# Tuning a minibinder, swap by swap

The target is a bacterial DUF4065 domain-containing protein.

Target sequence: MTIDALDNGRYSVFEIANWFLSKESMTQKKLQKLCYYAQAWCYALNDYRLIDTVFEAWVHGPVSPALYDKFKSFGYNSIRLAGKYTVNIAEADIELLESVWETYGDHTGNALEALSHSEPPWIEARVGYAPNERCNVPISVESMKKYYLSIYLGGDS

Starting minibinder: MSLKEKAKGKSFFKIIAKKETKDFIYEIFEYNGRYVLLIYPKSNKEEIIATLLLTEEELEIIKKILQ

Here is the predicted structure of the unmutated complex.
Amino acid sequence: MTIDALDNGRYSVFEIANWFLSKESMTQKKLQKLCYYAQAWCYALNDYRLIDTVFEAWVHGPVSPALYDKFKSFGYNSIRLAGKYTVNIAEADIELLESVWETYGDHTGNALEALSHSEPPWIEARVGYAPNERCNVPISVESMKKYYLSIYLGGDS
Amino acid sequence: MSLKEKAKGKSFFKIIAKKETKDFIYEIFEYNGRYVLLIYPKSNKEEIIATLLLTEEELEIIKKILQ
Repeated sequence: MTIDALDNGRYSVFEIANWFLSKESMTQKKLQKLCYYAQAWCYALNDYRLIDTVFEAWVHGPVSPALYDKFKSFGYNSIRLAGKYTVNIAEADIELLESVWETYGDHTGNALEALSHSEPPWIEARVGYAPNERCNVPISVESMKKYYLSIYLGGDS
Repeated sequence: MSLKEKAKGKSFFKIIAKKETKDFIYEIFEYNGRYVLLIYPKSNKEEIIATLLLTEEELEIIKKILQ
């Protein structure tokens, strides 16, 4: 495995979540997917773990349980930060986050959920589960790297 | 090189249509050569009630109906 064997991402999921929330208020569904795509694309493009969390293959797409617990009190409503939170994110990692935002940020959480359902990392983690069945299988790092790198490289061919 | 630069020459994740009726929202998007229709209520936008994969023929039919 070419990724660091330690379960340490560079940032907490709350630091990355706060960065996205600084762009606009959004539902937890949308926030979860944006954080997932940041993690997945970082693995694919930069070959390191951006976020110190695990995304599980829940019914409604990839979800960080830690992030879910933090914001579950909002239910389906948009999350509003009480104040401004400054996060010390390295410039190269900000470039990745901005690219994720530009690619996915104009889409609804429902569109991002549907997208994730059509992608191998989530599908592979769901093997053996019914469509509405609760699943907490971690989404494979190797599957994320393989699939998103394939999209990146195929986009040039 | 950014995601945006790599996706420039190709449709990566494209919104095709978004229409509202009195009670529902209909979104159609294209991802990697596949078309998806989403339907969800305006009263609870987090609750998708239908997700349909569309052929190109079905897409054209649905777009005409939603006009």

All structures and outcomes here come from computer prediction, not laboratory measurement.

## Round 1

Problem: Binder K6 rests on target Y152, F13 on target Y104, H107, A111, L112 and L115, and L38 on target N110, A111 and A114. Binder E46 meets target Y76 and hydrogen-bonds through its backbone to target K29. What do K6G, F13M, L38E and E46Q do together?

Solution: Predicted binding is about the same, so the starting sequence remains the working design. The binder shifts, bringing M13 against target T103, Y104 and H107 and letting E38 hydrogen-bond to target T108. G6 and Q46 only graze the surface. Gains and losses may cancel.

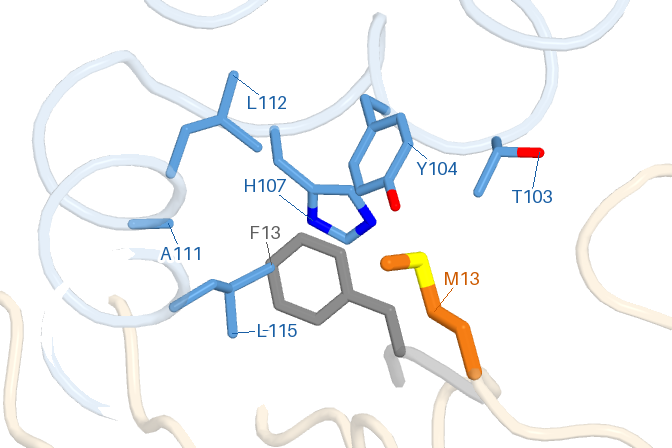
F13M near target Y104, H107, A111 and L115, with the old side chain gray, the new one orange and target residues blue. Each close-up shows one of several predicted models, with close polar atoms joined by dashes; some don't hold up in repeat predictions, and the text doesn't count them.

## Round 2

Problem: Binder K18 just brushes target T108, while E46 sits by target K29 and Y76. How do K18R and E46Q fare?

Solution: The variant is a poorer predicted binder and is dropped. It cannot be placed reliably on the target, so contacts offer no explanation.

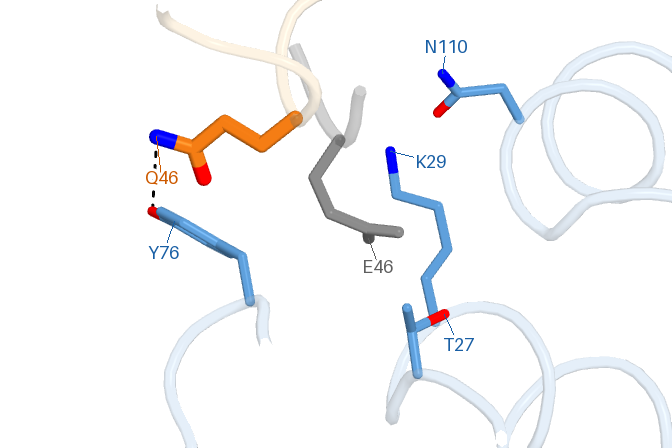
E46Q beside target T27, K29, Y76 and N110.

## Round 3

Problem: Binder Y26 has no lasting target contact, and F29, on the same strand, covers target A111 and A114. What follows from Y26F and F29R?

Solution: This pair makes a poorer predicted binder, with an uncertain placement. Charged arginine may suit the small, nonpolar alanines badly, though Y26F could also contribute.

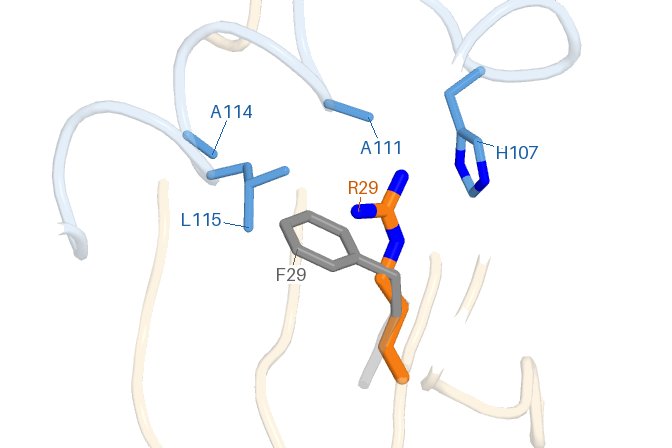
F29R, laid onto the earlier design's pose, with target H107, A111, A114 and L115.

## Round 4

Problem: Binder L3 nestles among target W41, L45, S99 and V100, and K10 skims the target's tail. Binder E46 meets target K29 and Y76, and I48 meets target N110 and E113. What about L3H, K10V, E46W and I48P?

Solution: The result is a poorer predicted binder, and no dependable arrangement emerges. Histidine may be too polar for the patch around target W41, or proline may distort the binder's loop, but neither is tested alone.

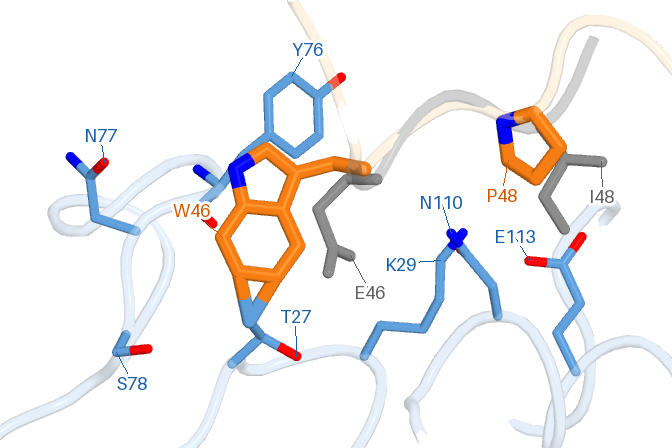
E46W and I48P near target K29, Y76, N110 and E113.

## Round 5

Problem: Binder I15 touches target H107, and F29 covers target A111 and A114. The backbones of binder K45 and E46 hydrogen-bond to target N110 and K29, respectively. Where do I15T, F29V, K45Y and E46D lead?

Solution: They give a poorer predicted binder whose position is unresolved. Valine may be too short to cover the alanines, although any of the swaps could be responsible.

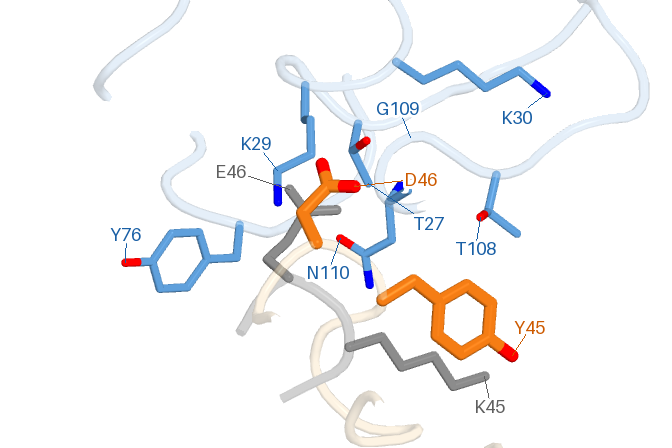
E46D and K45Y, laid onto the earlier design's pose, with target T27, K29, Y76 and N110.

## Round 6

Problem: Binder F13 extends from a loop onto target Y104, H107, A111, L112 and L115. What does F13L do by itself?

Solution: It yields a far better predicted binder, which becomes the working design. L13 keeps target H107, A111 and L115. Binder Y31 gains contact with target S118 but loses its hydrogen bond to target E119.

Leucine touches less than phenylalanine did, so the gain probably comes from fit: a compact, branched side chain may settle more easily here than a rigid ring. Methionine brought no gain in round 1, but other swaps accompanied it.

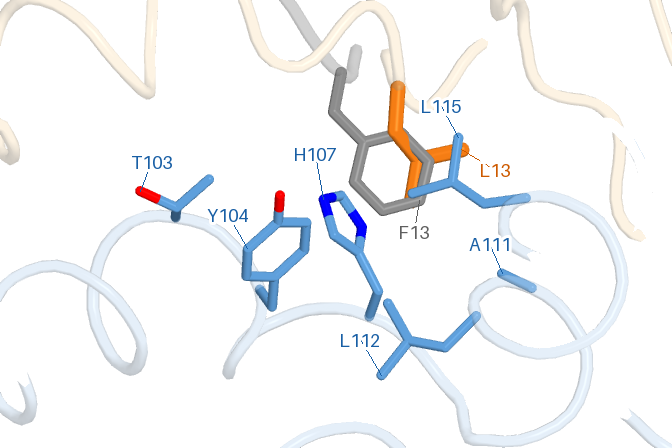
F13L among target Y104, H107, A111, L112 and L115.

## Round 7

Problem: In the working design, binder R34 has no consistent partner, and I48 leans on target N110. What happens with R34K and I48T?

Solution: The variant is a far better predicted binder, and both swaps carry forward. The binder repositions, K34 meets target S118, and T48 hydrogen-bonds to target K29, H60 and E113. Binder V36 also reaches target A114.

Threonine is branched like isoleucine, but its hydroxyl can donate and accept hydrogen bonds, which likely suits this polar site. Its share of the gain cannot be separated from that of R34K.

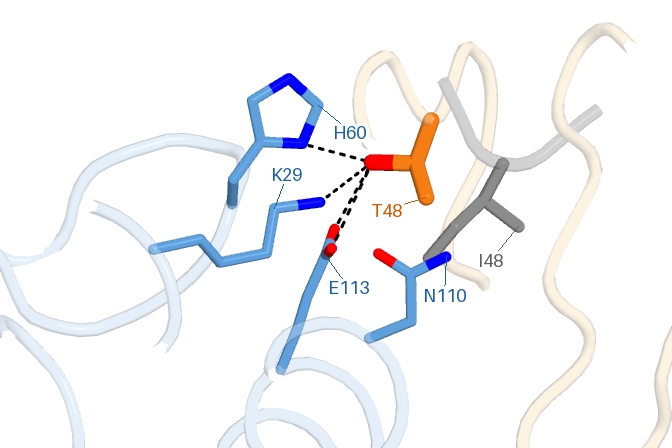
I48T with target K29, H60, N110 and E113.

## Round 8

Problem: Binder K10 now lies against target I151 and G155, and L53 against target S118 and I123. What is the effect of K10V and L53K?

Solution: Out comes a far poorer predicted binder, with no trustworthy placement. Lysine may spoil the nonpolar contact with target I123, or valine may lack the reach of binder K10.

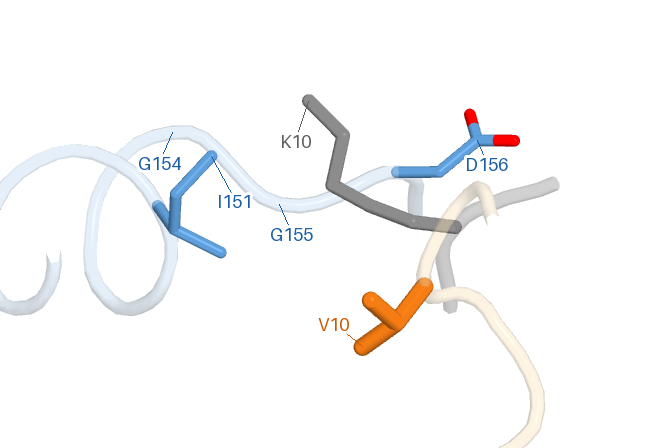
K10V, laid onto the earlier design's pose, near target I151, G154, G155 and D156.

## Round 9

Problem: Binder L38 points from a strand toward N110 and A114 on a target helix. How does L38F compare?

Solution: This single swap makes a far poorer predicted binder, and the model cannot settle on a complex. The gap between strand and helix may be too narrow for a ring. The slimmer, flexible glutamate found room in round 1, albeit in a shifted arrangement.

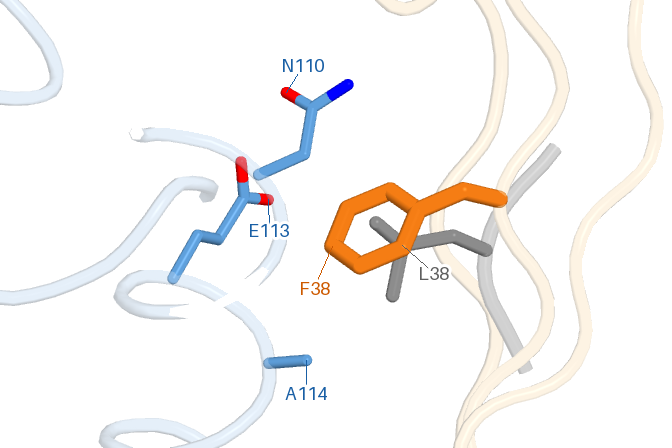
L38F facing target N110, E113 and A114.

## Round 10

Problem: Binder F29 covers target A111 and A114, and nearby Y31 rests on target L115. What do F29K and Y31R bring?

Solution: The variant is a far poorer predicted binder. R31 hydrogen-bonds to target Y147, but binder K29 hardly reaches the alanines, and L13 loses target H107 and A111. A new hydrogen bond apparently cannot make up for removing aromatic cover from this nonpolar surface.

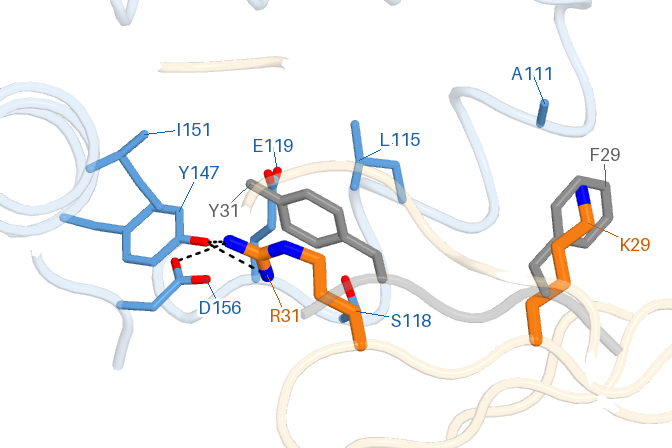
Y31R and F29K near target A111, L115, E119 and Y147.

## Round 11

Problem: Binder L3 contacts target W41, L45, S99 and V100, and F12 contacts target T103, Y104 and H107. Binder F29 covers target A111 and A114, and E47 touches target Y76. How do L3I, F12E, F29W and E47R turn out?

Solution: Together they make a better predicted binder, the new working design. I3 trades target V100 for T103 and adds a backbone hydrogen bond to target S99. W29 still covers the alanines, R47 stays against target Y76, and E12 has no regular contact.

No swap earns the credit alone. Still, positions 3 and 29 keep their hydrophobic character, which probably suits their partners, and the ring at 12 seems dispensable in this combination.

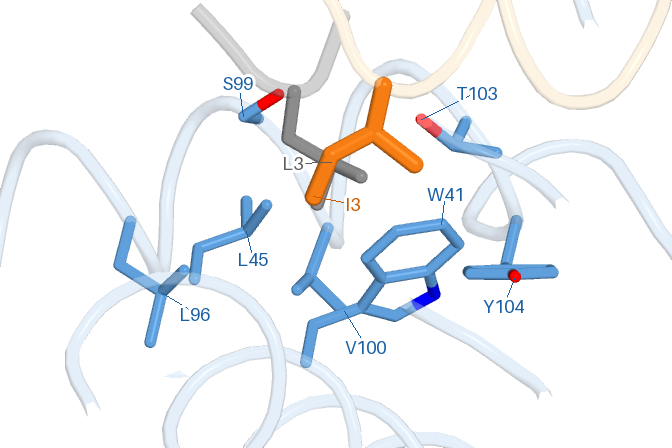
L3I among target W41, L45, S99, V100 and T103.

## Round 12

Problem: Binder K45 hydrogen-bonds through its backbone to target N110. Binder E46 does likewise to target K29, and also hydrogen-bonds to target T27 and touches target Y76. What changes with K45P and E46A?

Solution: The variant is an about equally good predicted binder, and the working design stands. A46 loses target T27 but keeps Y76, and both backbone hydrogen bonds survive. These positions may contribute mainly through the backbone.

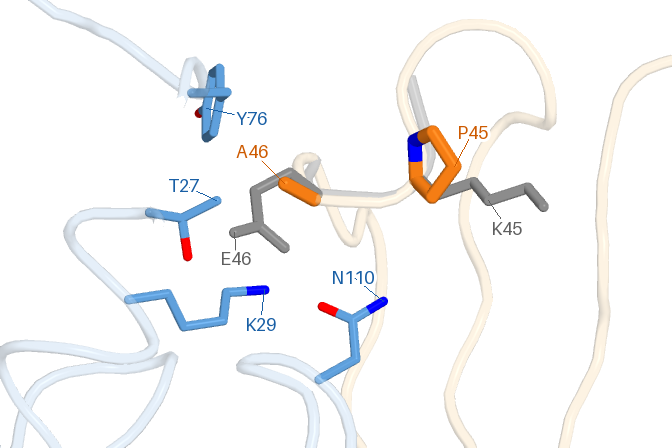
E46A and K45P with target T27, K29, Y76 and N110.

## Round 13

Problem: Binder E46 contacts target T27, K29 and Y76. What does E46A do alone?

Solution: Predicted binding holds roughly level, and the swap is not kept. Alanine retains the backbone hydrogen bond to target K29 and the contact with target Y76. The lost hydrogen bond to target T27 seems to add little, perhaps because water can serve as a partner instead.

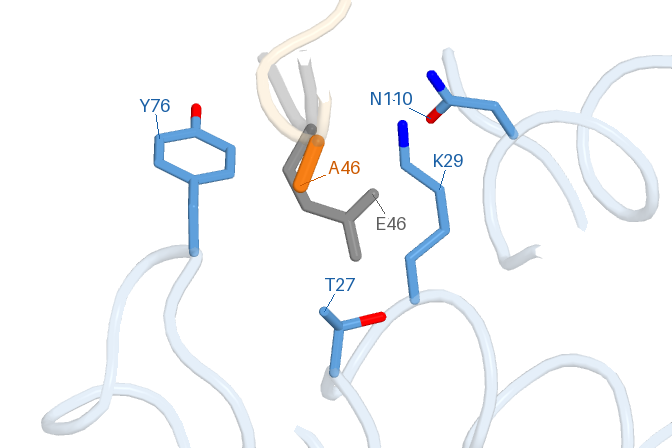
E46A beside target T27, K29, Y76 and N110.

## Round 14

Problem: Binder L38 sits against target N110 and A114. What comes of L38P?

Solution: Proline gives a poorer predicted binder. P38 loses touch with the target, although binder T51 picks up target A114. Proline is probably too short to span the gap, and its missing backbone NH may weaken the binder's sheet. Alongside round 9, this suggests a preference for medium size.

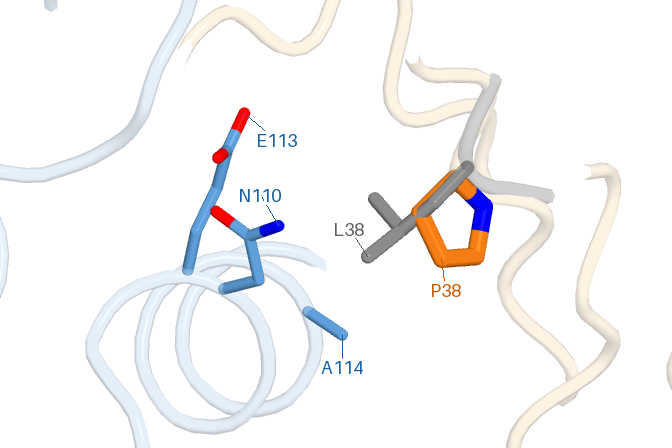
L38P opposite target N110, E113 and A114.

## Round 15

Problem: Binder I3 occupies the patch by target W41 and L45, and G9 grazes target S157. Binder E46 meets target T27, K29 and Y76, while T48 hydrogen-bonds to target K29, H60 and E113. What do I3T, G9S, E46L and T48N add up to?

Solution: The combination is a far poorer predicted binder. T3 and S9 make no lasting contact, and binder K4 loses target E102 and T103. L46 touches target T27 and Y76 without the earlier hydrogen bonds, while N48 keeps its bonds to target K29 and E113 but not H60.

A small polar residue at 3 may release the binder's first helix from the target, though the loop swaps could matter too.

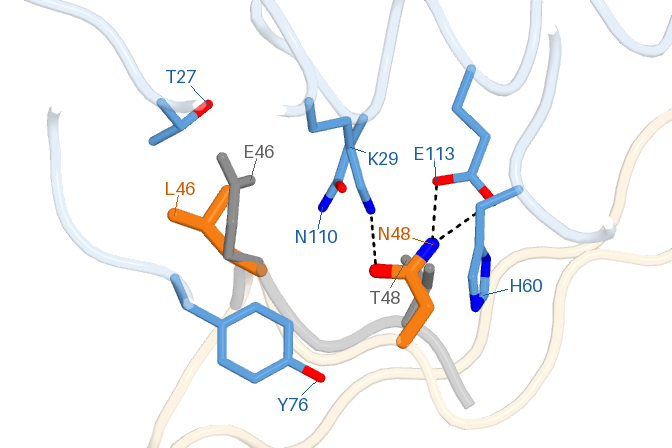
E46L and T48N near target T27, K29, H60, Y76 and E113.

## Round 16

Problem: Binder I49 and A50 lie on a strand, without persistent target contacts. What results from I49V and A50L?

Solution: The variant is neither a clearly better nor a clearly poorer predicted binder, and is set aside. Binder L38 gains contact with target E113, but neither new side chain engages the target, which likely explains the indifference.

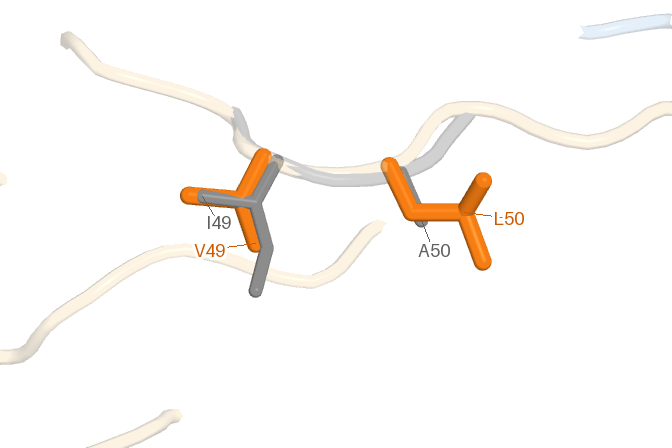
I49V and A50L, with no target residue close enough to be drawn.

## Round 17

Problem: Binder K45 holds target N110 through a backbone hydrogen bond. What does K45P do alone?

Solution: Predicted binding is much the same, so the working design stays. The bond persists, presumably because it uses the carbonyl oxygen, which proline retains. Unlike the strand at 38, this loop position seems to accommodate proline.

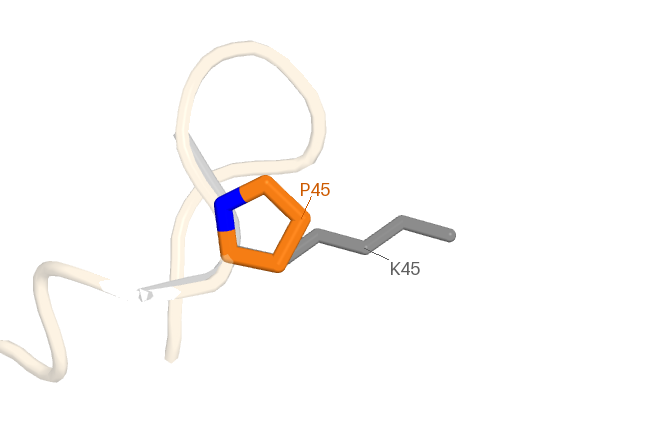
K45P, with no target residue near enough to be drawn.

## The final design

The best design comes from round 11 and carries L3I, F12E, F13L, F29W, R34K, E47R and I48T. It is a far better predicted binder than the start, with a confidently modelled interface.

Final minibinder: MSIKEKAKGKSELKIIAKKETKDFIYEIWEYNGKYVLLIYPKSNKERTIATLLLTEEELEIIKKILQ

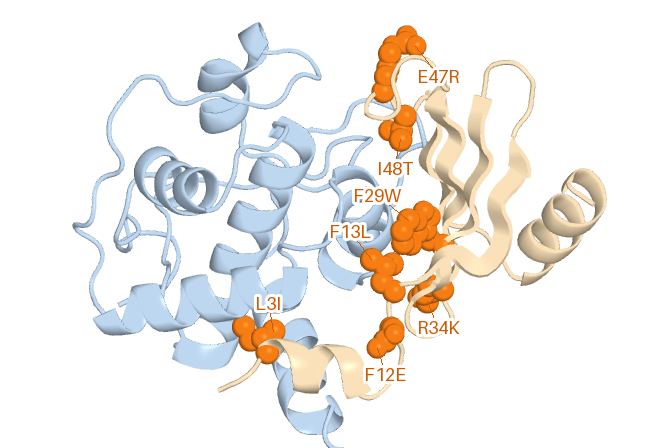
The final complex, with the target pale blue, the binder pale orange and side chains that differ from the start as orange spheres.

## What this target wants

The predictions favor well-fitted hydrophobic side chains against the target's helices. Leucine at binder position 13, facing target H107, A111 and L115, is the clearest case. Leucine is also favored at 38, against target N110 and A114, where phenylalanine and proline each lower predicted binding.

Evidence from combined swaps points to isoleucine or leucine at binder position 3, by target W41 and L45, and to aromatic rings at 29 and 31, over target A111, A114 and L115. It also supports leucine at 53, against target I123. Polar or positively charged replacements at these positions appear only in poorer predicted binders and look best avoided.

At the polar site formed by target K29, H60 and E113, the predictions favor threonine at binder position 48, paired with lysine at 34 by target S118. Binder positions 45 and 46 tolerate proline and alanine, respectively, with their backbone hydrogen bonds to target N110 and K29 intact.